# Shaping a minibinder interface on an HNH nuclease domain

The target is an HNH nuclease domain-containing protein from the PVC group.

Target sequence: MTADERRQVRARADERCEYCHMPQQDEAWSRFYVEHIVPRKHRGGDDLGNLCLCCQHCNLHKGANLSGLDPSTGQLTRLFHPREDIWEDHFSILGLEILGCTAIGRTTVEVLDMNSERRVSFRQTLREADEEQGF

Starting binder: MSREVVRELEALLRSVLKRFGFSDEDIEEIIRKSLEYLEKKGPSAKTAWKLVIHILEAEIDKHEAEKRQ

Predicted complex (target, then binder):
């Protein structure tokens, strides 16, 4: 990947994780990853249609996974695809949690562990910091 | 934040990261990035301590994952 391609991916994502929507500036100590949606080990390409911006947490939990089990139905279900799917079709924000609204959304929240205790706690701490600044 | 709070946060970062086997070079870079982040965010001391814990958890997770690769 070229530096120009990395800059395009970050700009396209509006500097947010394309799975959990965490802004890069809220986790500024850790540069978000420009990563393959379909990993190279599954023969994924380096084209912009297979790249996304991803926070450390989502990247680590996704790993090479392309699917998981929908916690509501138990069915094998593919993960959300940042380039081909519309985020708002699959997810909603409920307080400090990211709610999966479809089989894909629920599966993605589960596999990426988007509402882990540590992530929800981090979102709370960010909210406290924002409130201290008066927004 | 007061200079004393900054010094205490830096000391925590250094001591914990050293115990987890981070190199001195990595420790100083993490401290620099952490303090820049806290300065921009402008939190109270209490919230800054919470943020530093989150930073440590994330850096340790990343470090441990890199060892397995």
């Amino acid at each position: 990947m070229t530096a120009d391609e990395r800059r395009q991916v970050r700009a396209r994502a509006d500097e947010r994780c394309e799975y959990c929507h965490m802004p890069q500036q809220d986790e500024a100590w850790s540069r978000f990853y420009v990563e393959h949606i379909v990993p190279r080990k599954h023969r994924g390409g380096d084209d912009l249609g297979n790249l996304c911006l991803c926070c450390q947490h989502c990247n680590l939990h996704k790993g090479a996974n392309l699917s998981g089990l929908d916690p509501s139905t138990g069915q094998l279900t593919r993960l959300f695809h940042p380039r081909e799917d519309i985020w708002e079709d699959h997810f909603s924000i409920l307080g400090l949690e990211i709610l999966g609204c479809t089989a894909i959304g629920r599966t993605t929240v589960e596999v990426l562990d988007m509402n882990s205790e540590r992530r929800v706690s981090f979102r709370q701490t960010l909210r406290e910091a924002d409130e201290e600044q008066g927004f | 934040m007061s200079r004393e709070v900054v010094r205490e946060l830096e000391a925590l970062l250094r001591s914990v990261l050293k115990r987890f086997g981070f190199s001195d070079e990595d420790i100083e870079e993490i401290i620099r990035k952490s303090l820049e982040y806290l300065e921009k965010k402008g939190p109270s001391a209490k919230t800054a301590w919470k943020l530093v814990i989150h930073i440590l958890e994330a850096e340790i997770d990343k470090h441990e994952a890199e060892k397995r690769q």

All structures and outcomes here come from computational prediction, and none has been confirmed by experiment.

## The binder's second helix and adjoining loop

Step 1 changes Y to L at position 37, S to D at position 44 and I to T at position 55, and ranks far lower than the starting design, which remains the baseline. Y37, on the binder's second helix, normally lies against target D26, A28 and W29 and hydrogen-bonds to the D26 backbone. Loop residue S44 hydrogen-bonds to target E132, while third-helix I55 rests on target W29. Leucine cannot keep tyrosine's bond, and aspartate may repel E132, but the variant has no reliable placement to confirm either idea.

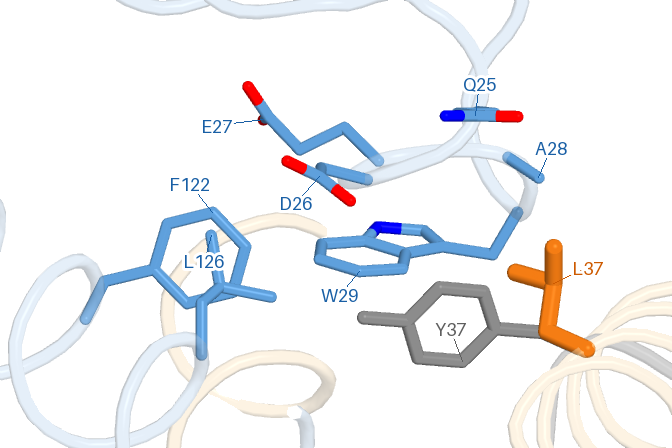
Y to L at position 37, overlaid on the baseline pose near target D26, A28 and W29, with the old side chain gray, the new one orange and target residues blue. These views use one predicted model apiece and draw its polar contacts as dashes; some don't hold up in repeat predictions, and the text doesn't count them.

Step 2 combines K to Y at position 33, K to R at position 41 and L to Q at position 51. It ranks far lower. In the baseline's second helix, K33 grazes target W29 and K41 forms salt bridges with target D26 and D130; third-helix L51 meets target T125. Arginine preserves the charge, so making position 51 polar is a tempting explanation, though the complex is too uncertain to tell.

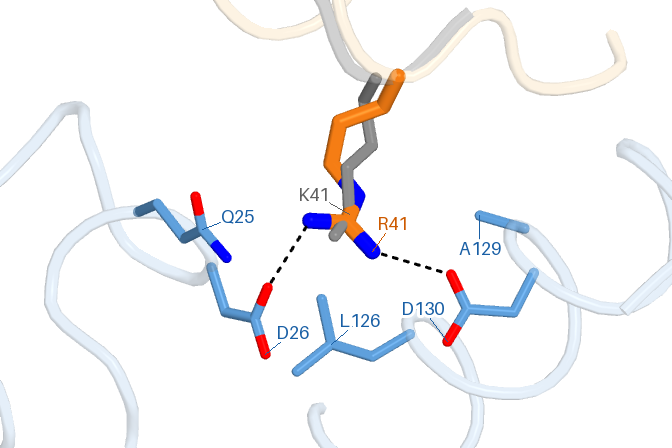
K to R at position 41, near target D26 and D130.

Changing P to L at position 43, I to V at position 55 and E to F at position 59 ranks far lower in step 3. The binder's L43, in the loop, settles against target A129, which proline only brushed, and V55 and F59 both meet target W29. Other contacts appear too, but binder K41 loses its salt bridge to target D130. That loss, or removing a rigid proline, may outweigh the added packing.

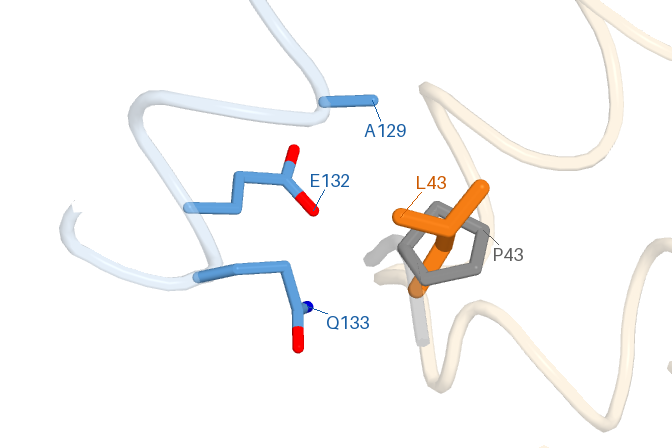
P to L at position 43, near target A129, E132 and Q133.

## The third helix near target F122 and W29

Step 4, H to F at position 54, ranks level with the baseline and is not kept. This third-helix histidine lies across target S121, F122 and T125, hydrogen-bonding to T125. Phenylalanine gives up that bond but also reaches target R118, and binder L51 now meets F122. Extra packing seems to balance the lost bond.

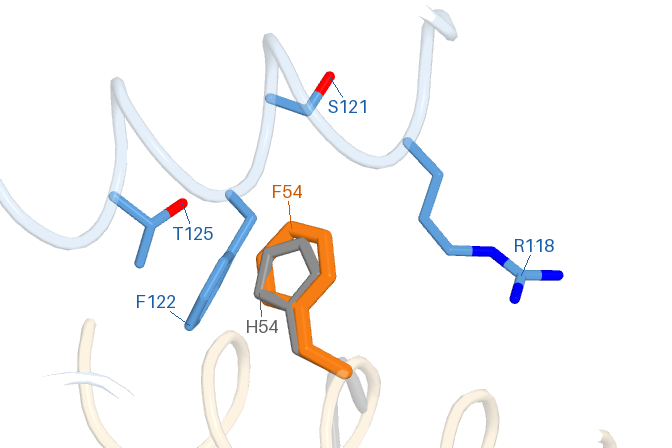
H to F at position 54, beside target R118, S121, F122 and T125.

Step 5 makes Y to N at position 37, P to H at position 43 and H to E at position 54, ranking far lower. No dependable pose emerges. The binder loses the rings that covered target W29 and F122, and small or charged replacements probably suit those greasy surfaces poorly.

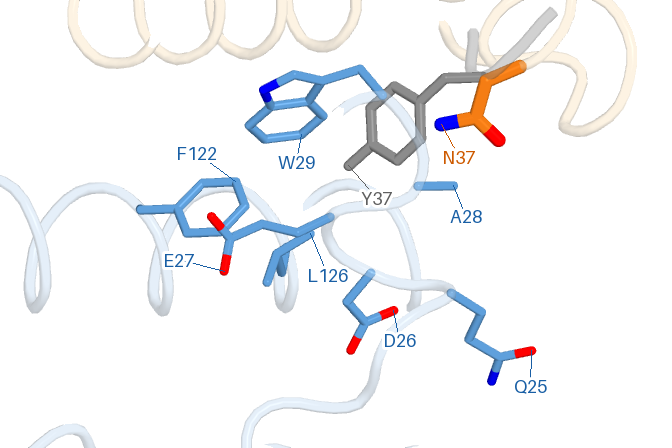
Y to N at position 37, overlaid on the baseline pose near target D26, A28 and W29.

E to Q at position 59 leaves the ranking essentially unchanged in step 6, so the baseline stays. Both side chains only skim target W29, suggesting that charge matters little at this edge of the third helix.

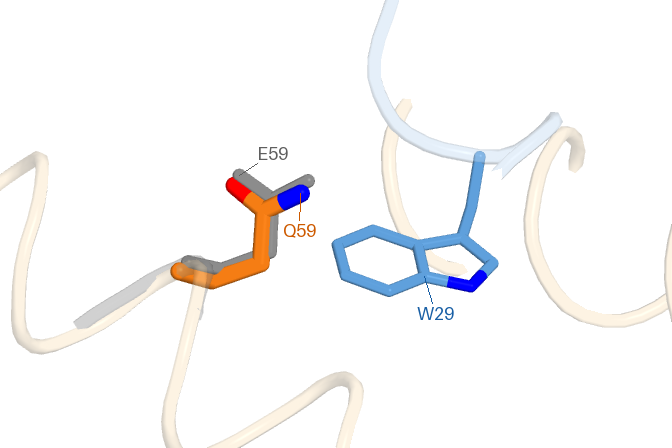
E to Q at position 59, near target W29.

Step 7 brings G to I at position 42, H to W at position 54 and E to Q at position 57; the variant ranks far lower and cannot be placed with confidence. Isoleucine may strain the binder's loop, where glycine sat lightly against target Q133. Tryptophan may crowd position 54, and glutamine cannot reproduce binder E57's salt bridge with target R118.

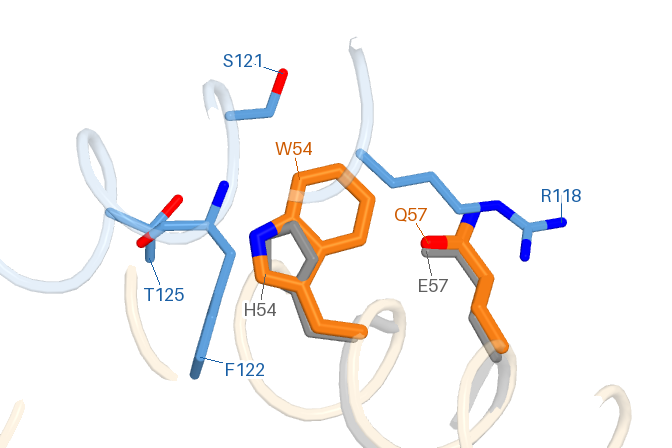
H to W at position 54 and E to Q at position 57, near target R118, F122 and T125.

## Position 37 and the target's D26–W29 segment

With Y to E at position 37, E to Q at position 59 and K to F at position 62, step 8 ranks far lower. Binder E37 keeps tyrosine's neighbors and hydrogen-bonds to the target A28 backbone, but brings negative charge close to target D26. Binder K41 also loses target D130. Repulsion plausibly dominates, even though binder Q59 now presses on target W29 and third-helix F62 adds target Y33 to the Q56 contact that lysine made.

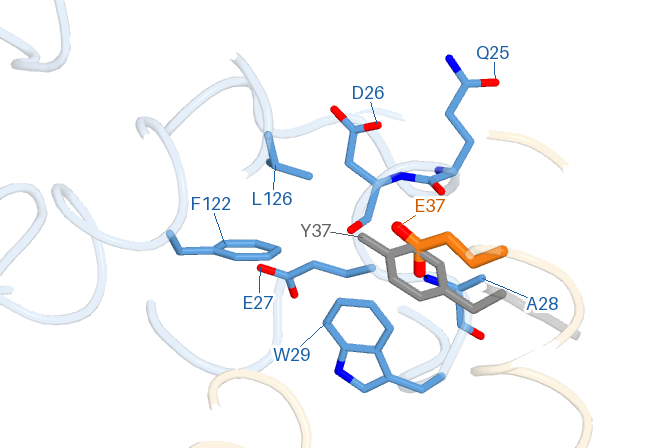
Y to E at position 37, beside target D26, A28 and W29.

Step 9 introduces Y to R at position 37, K to L at position 50 and A to V at position 58, and it ranks far lower. Arginine might complement target D26, yet no trustworthy pose results. On the third helix, leucine removes the charge pairing K50 with target E128, and valine adds bulk where A58's backbone hydrogen-bonds to target Q56. Any of these could contribute.

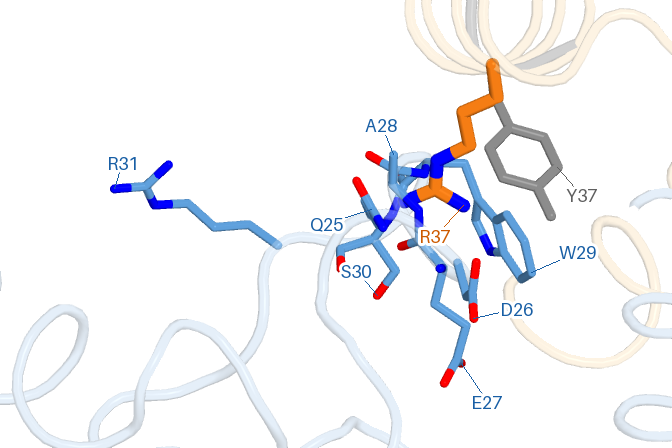
Y to R at position 37, overlaid on the baseline pose near target D26 and W29.

Step 10 takes Y to F at position 37, K to I at position 41 and E to Q at position 57. This variant ranks lower. Binder F37 preserves the ring's contacts but lacks the hydroxyl that bonded to target D26. Binder I41 forfeits lysine's salt bridges, and Q57 touches target R118 without pairing charges. Shape alone seems insufficient, although the individual losses cannot be separated.

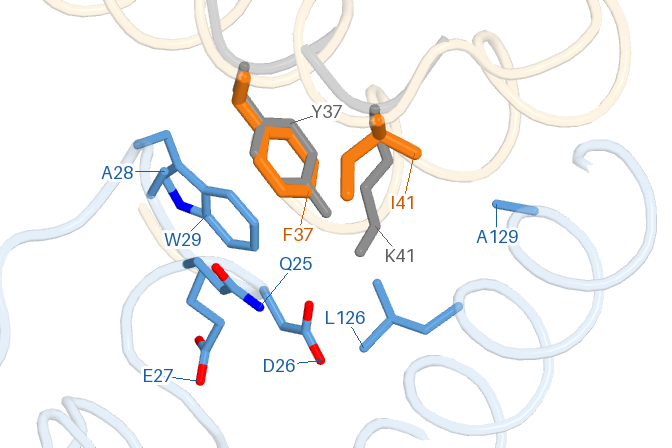
Y to F at position 37 and K to I at position 41, near target D26, W29 and A129.

Y to W at position 37, S to Y at position 44 and L to E at position 51 together rank far lower in step 11. The binder's placement is unresolved. Larger rings may fit poorly beside target D26 and E132, while glutamate would put a charge where leucine met target T125.

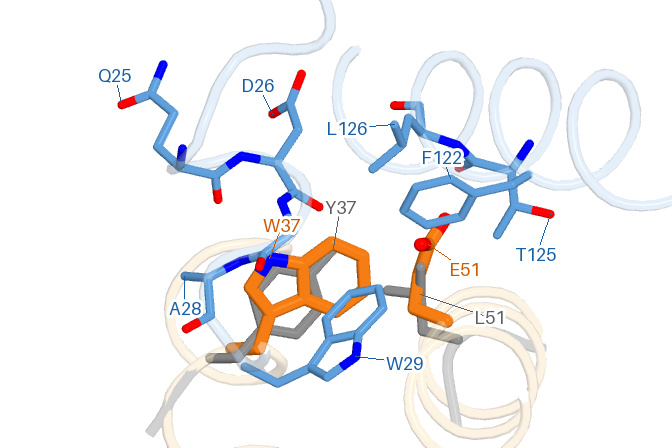
Y to W at position 37 and L to E at position 51, overlaid on the baseline pose near target W29, F122 and T125.

## The third helix along target R118–E132

Step 12, T to I at position 47, ranks higher and becomes the baseline. This third-helix threonine touched target A129 and hydrogen-bonded to E132. Isoleucine drops the bond but spreads across target E128, A129 and E132. Glutamates have nonpolar stems, and covering these along with the alanine is apparently worth more than the bond.

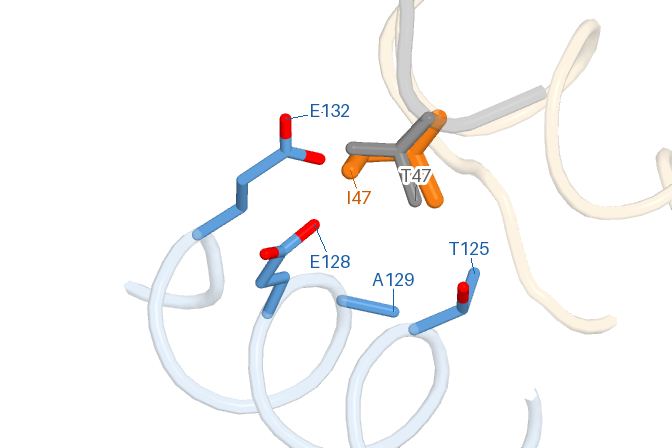
T to I at position 47, against target E128, A129 and E132.

Step 13 changes L to F at position 51, H to F at position 54 and E to A at position 57. It ranks higher, and all three mutations join I47 in the baseline. Where leucine met only target T125, F51 spans F122, T125, L126 and A129. Binder F54 again trades a hydrogen bond for wider coverage. Binder A57 keeps contact with target R118, with which E57 no longer formed a salt bridge after step 12. Since F54 alone made no difference earlier, F51 filling a hydrophobic patch is a likely contributor, but it is never tested alone.

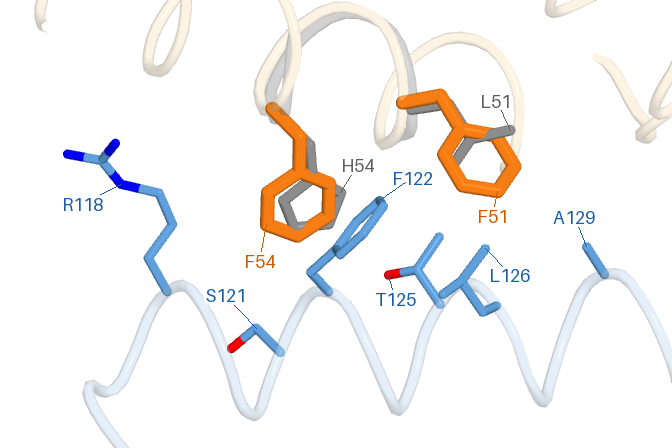
L to F at position 51 and H to F at position 54, against target F122, T125, L126 and A129.

## The third helix facing target Q56, R118 and W29

D to N at position 61 ranks lower in step 14 and is dropped. Aspartate forms a salt bridge with target R118, whereas asparagine makes only glancing contact with R118 and Q56. The two side chains are nearly the same size, so the comparison points to charge.

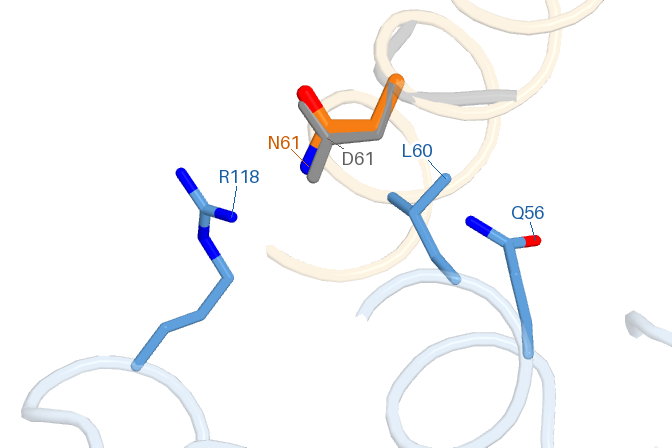
D to N at position 61, near target Q56 and R118.

Step 15 applies E to D at position 28, K to R at position 62 and E to R at position 64, ranking about the same; the baseline stands. Binder positions 28 and 64 make no lasting target contact before or after. Binder R62 retains lysine's contact with target Q56 and adds hydrogen bonds to S30 and Q56, with no evident benefit.

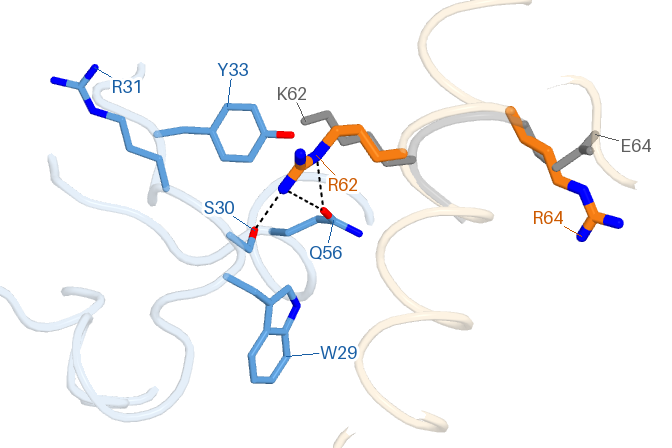
K to R at position 62 and E to R at position 64, with target S30, Y33 and Q56.

In step 16, E to S at position 59 hardly moves the ranking and is not retained. Serine loses glutamate's faint contact with target W29, while binder K33 moves against that ring. Position 59 again looks peripheral.

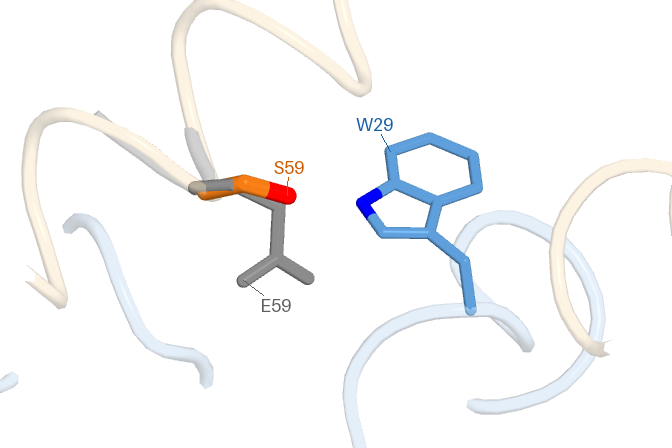
E to S at position 59, near target W29.

Step 17, K to R at position 62 alone, ranks alongside the baseline, which keeps its lysine. This time arginine merely brushes target Y33 and Q56, so the hydrogen bonds of step 15 look unreliable.

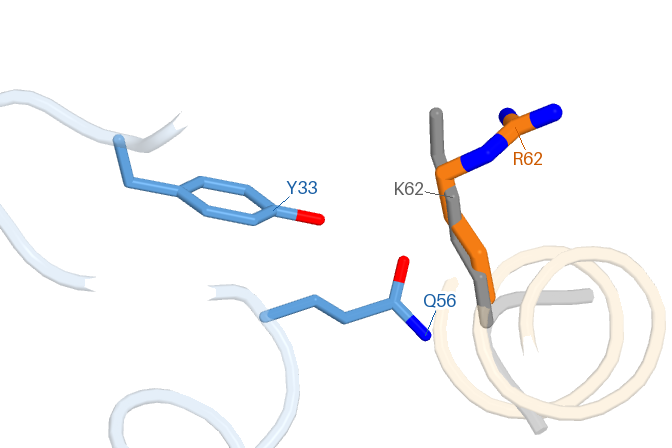
K to R at position 62, near target Y33 and Q56.

Step 18 combines K to Y at position 50, F to S at position 54 and I to F at position 55. It ranks far lower, with no credible pose. The binder loses its charge partner for target E128 and its ring over S121 and F122, and gains bulk beside W29. Each is a possible cause.

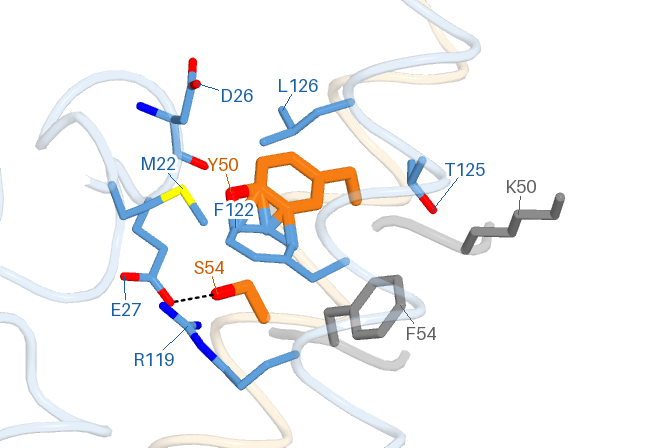
K to Y at position 50 and F to S at position 54, with target F122, T125 and L126.

## What this target wants from a binder

The best design is the step 13 baseline, carrying I47, F51, F54 and A57. It ranks far higher than the start, and its interface is predicted with confidence.

Final binder: MSREVVRELEALLRSVLKRFGFSDEDIEEIIRKSLEYLEKKGPSAKIAWKFVIFILAAEIDKHEAEKRQ

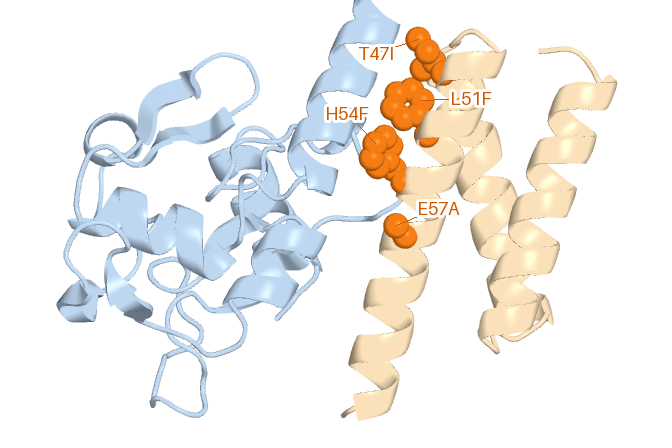
The final complex, with the target pale blue, the binder pale orange and side chains that differ from the start as orange spheres.

The predictions favor a hydrophobic stripe on the binder's third helix: isoleucine at 47 over target A129, and phenylalanines at 51 and 54 around target F122 and T125, although histidine also serves at 54. Binder I55 and Y37 cover target W29, with the tyrosine also bonding to the D26 backbone.

Around this core, they favor complementary charges: binder D61 against target R118, K41 against D26 and K50 against E128. Of these, only D61 is tested alone. Binder S44 supplies hydrogen bonds to target E132, and A58 a backbone bond to Q56. Position 57 can be small, position 59 tolerates glutamine or serine, and position 62 accepts lysine or arginine.

The predictions argue against neutralizing D61. More tentatively, because the mutations come in groups, they discourage replacing Y37, placing acids near target D26 or E132, making position 51 polar, or removing the ring at 54.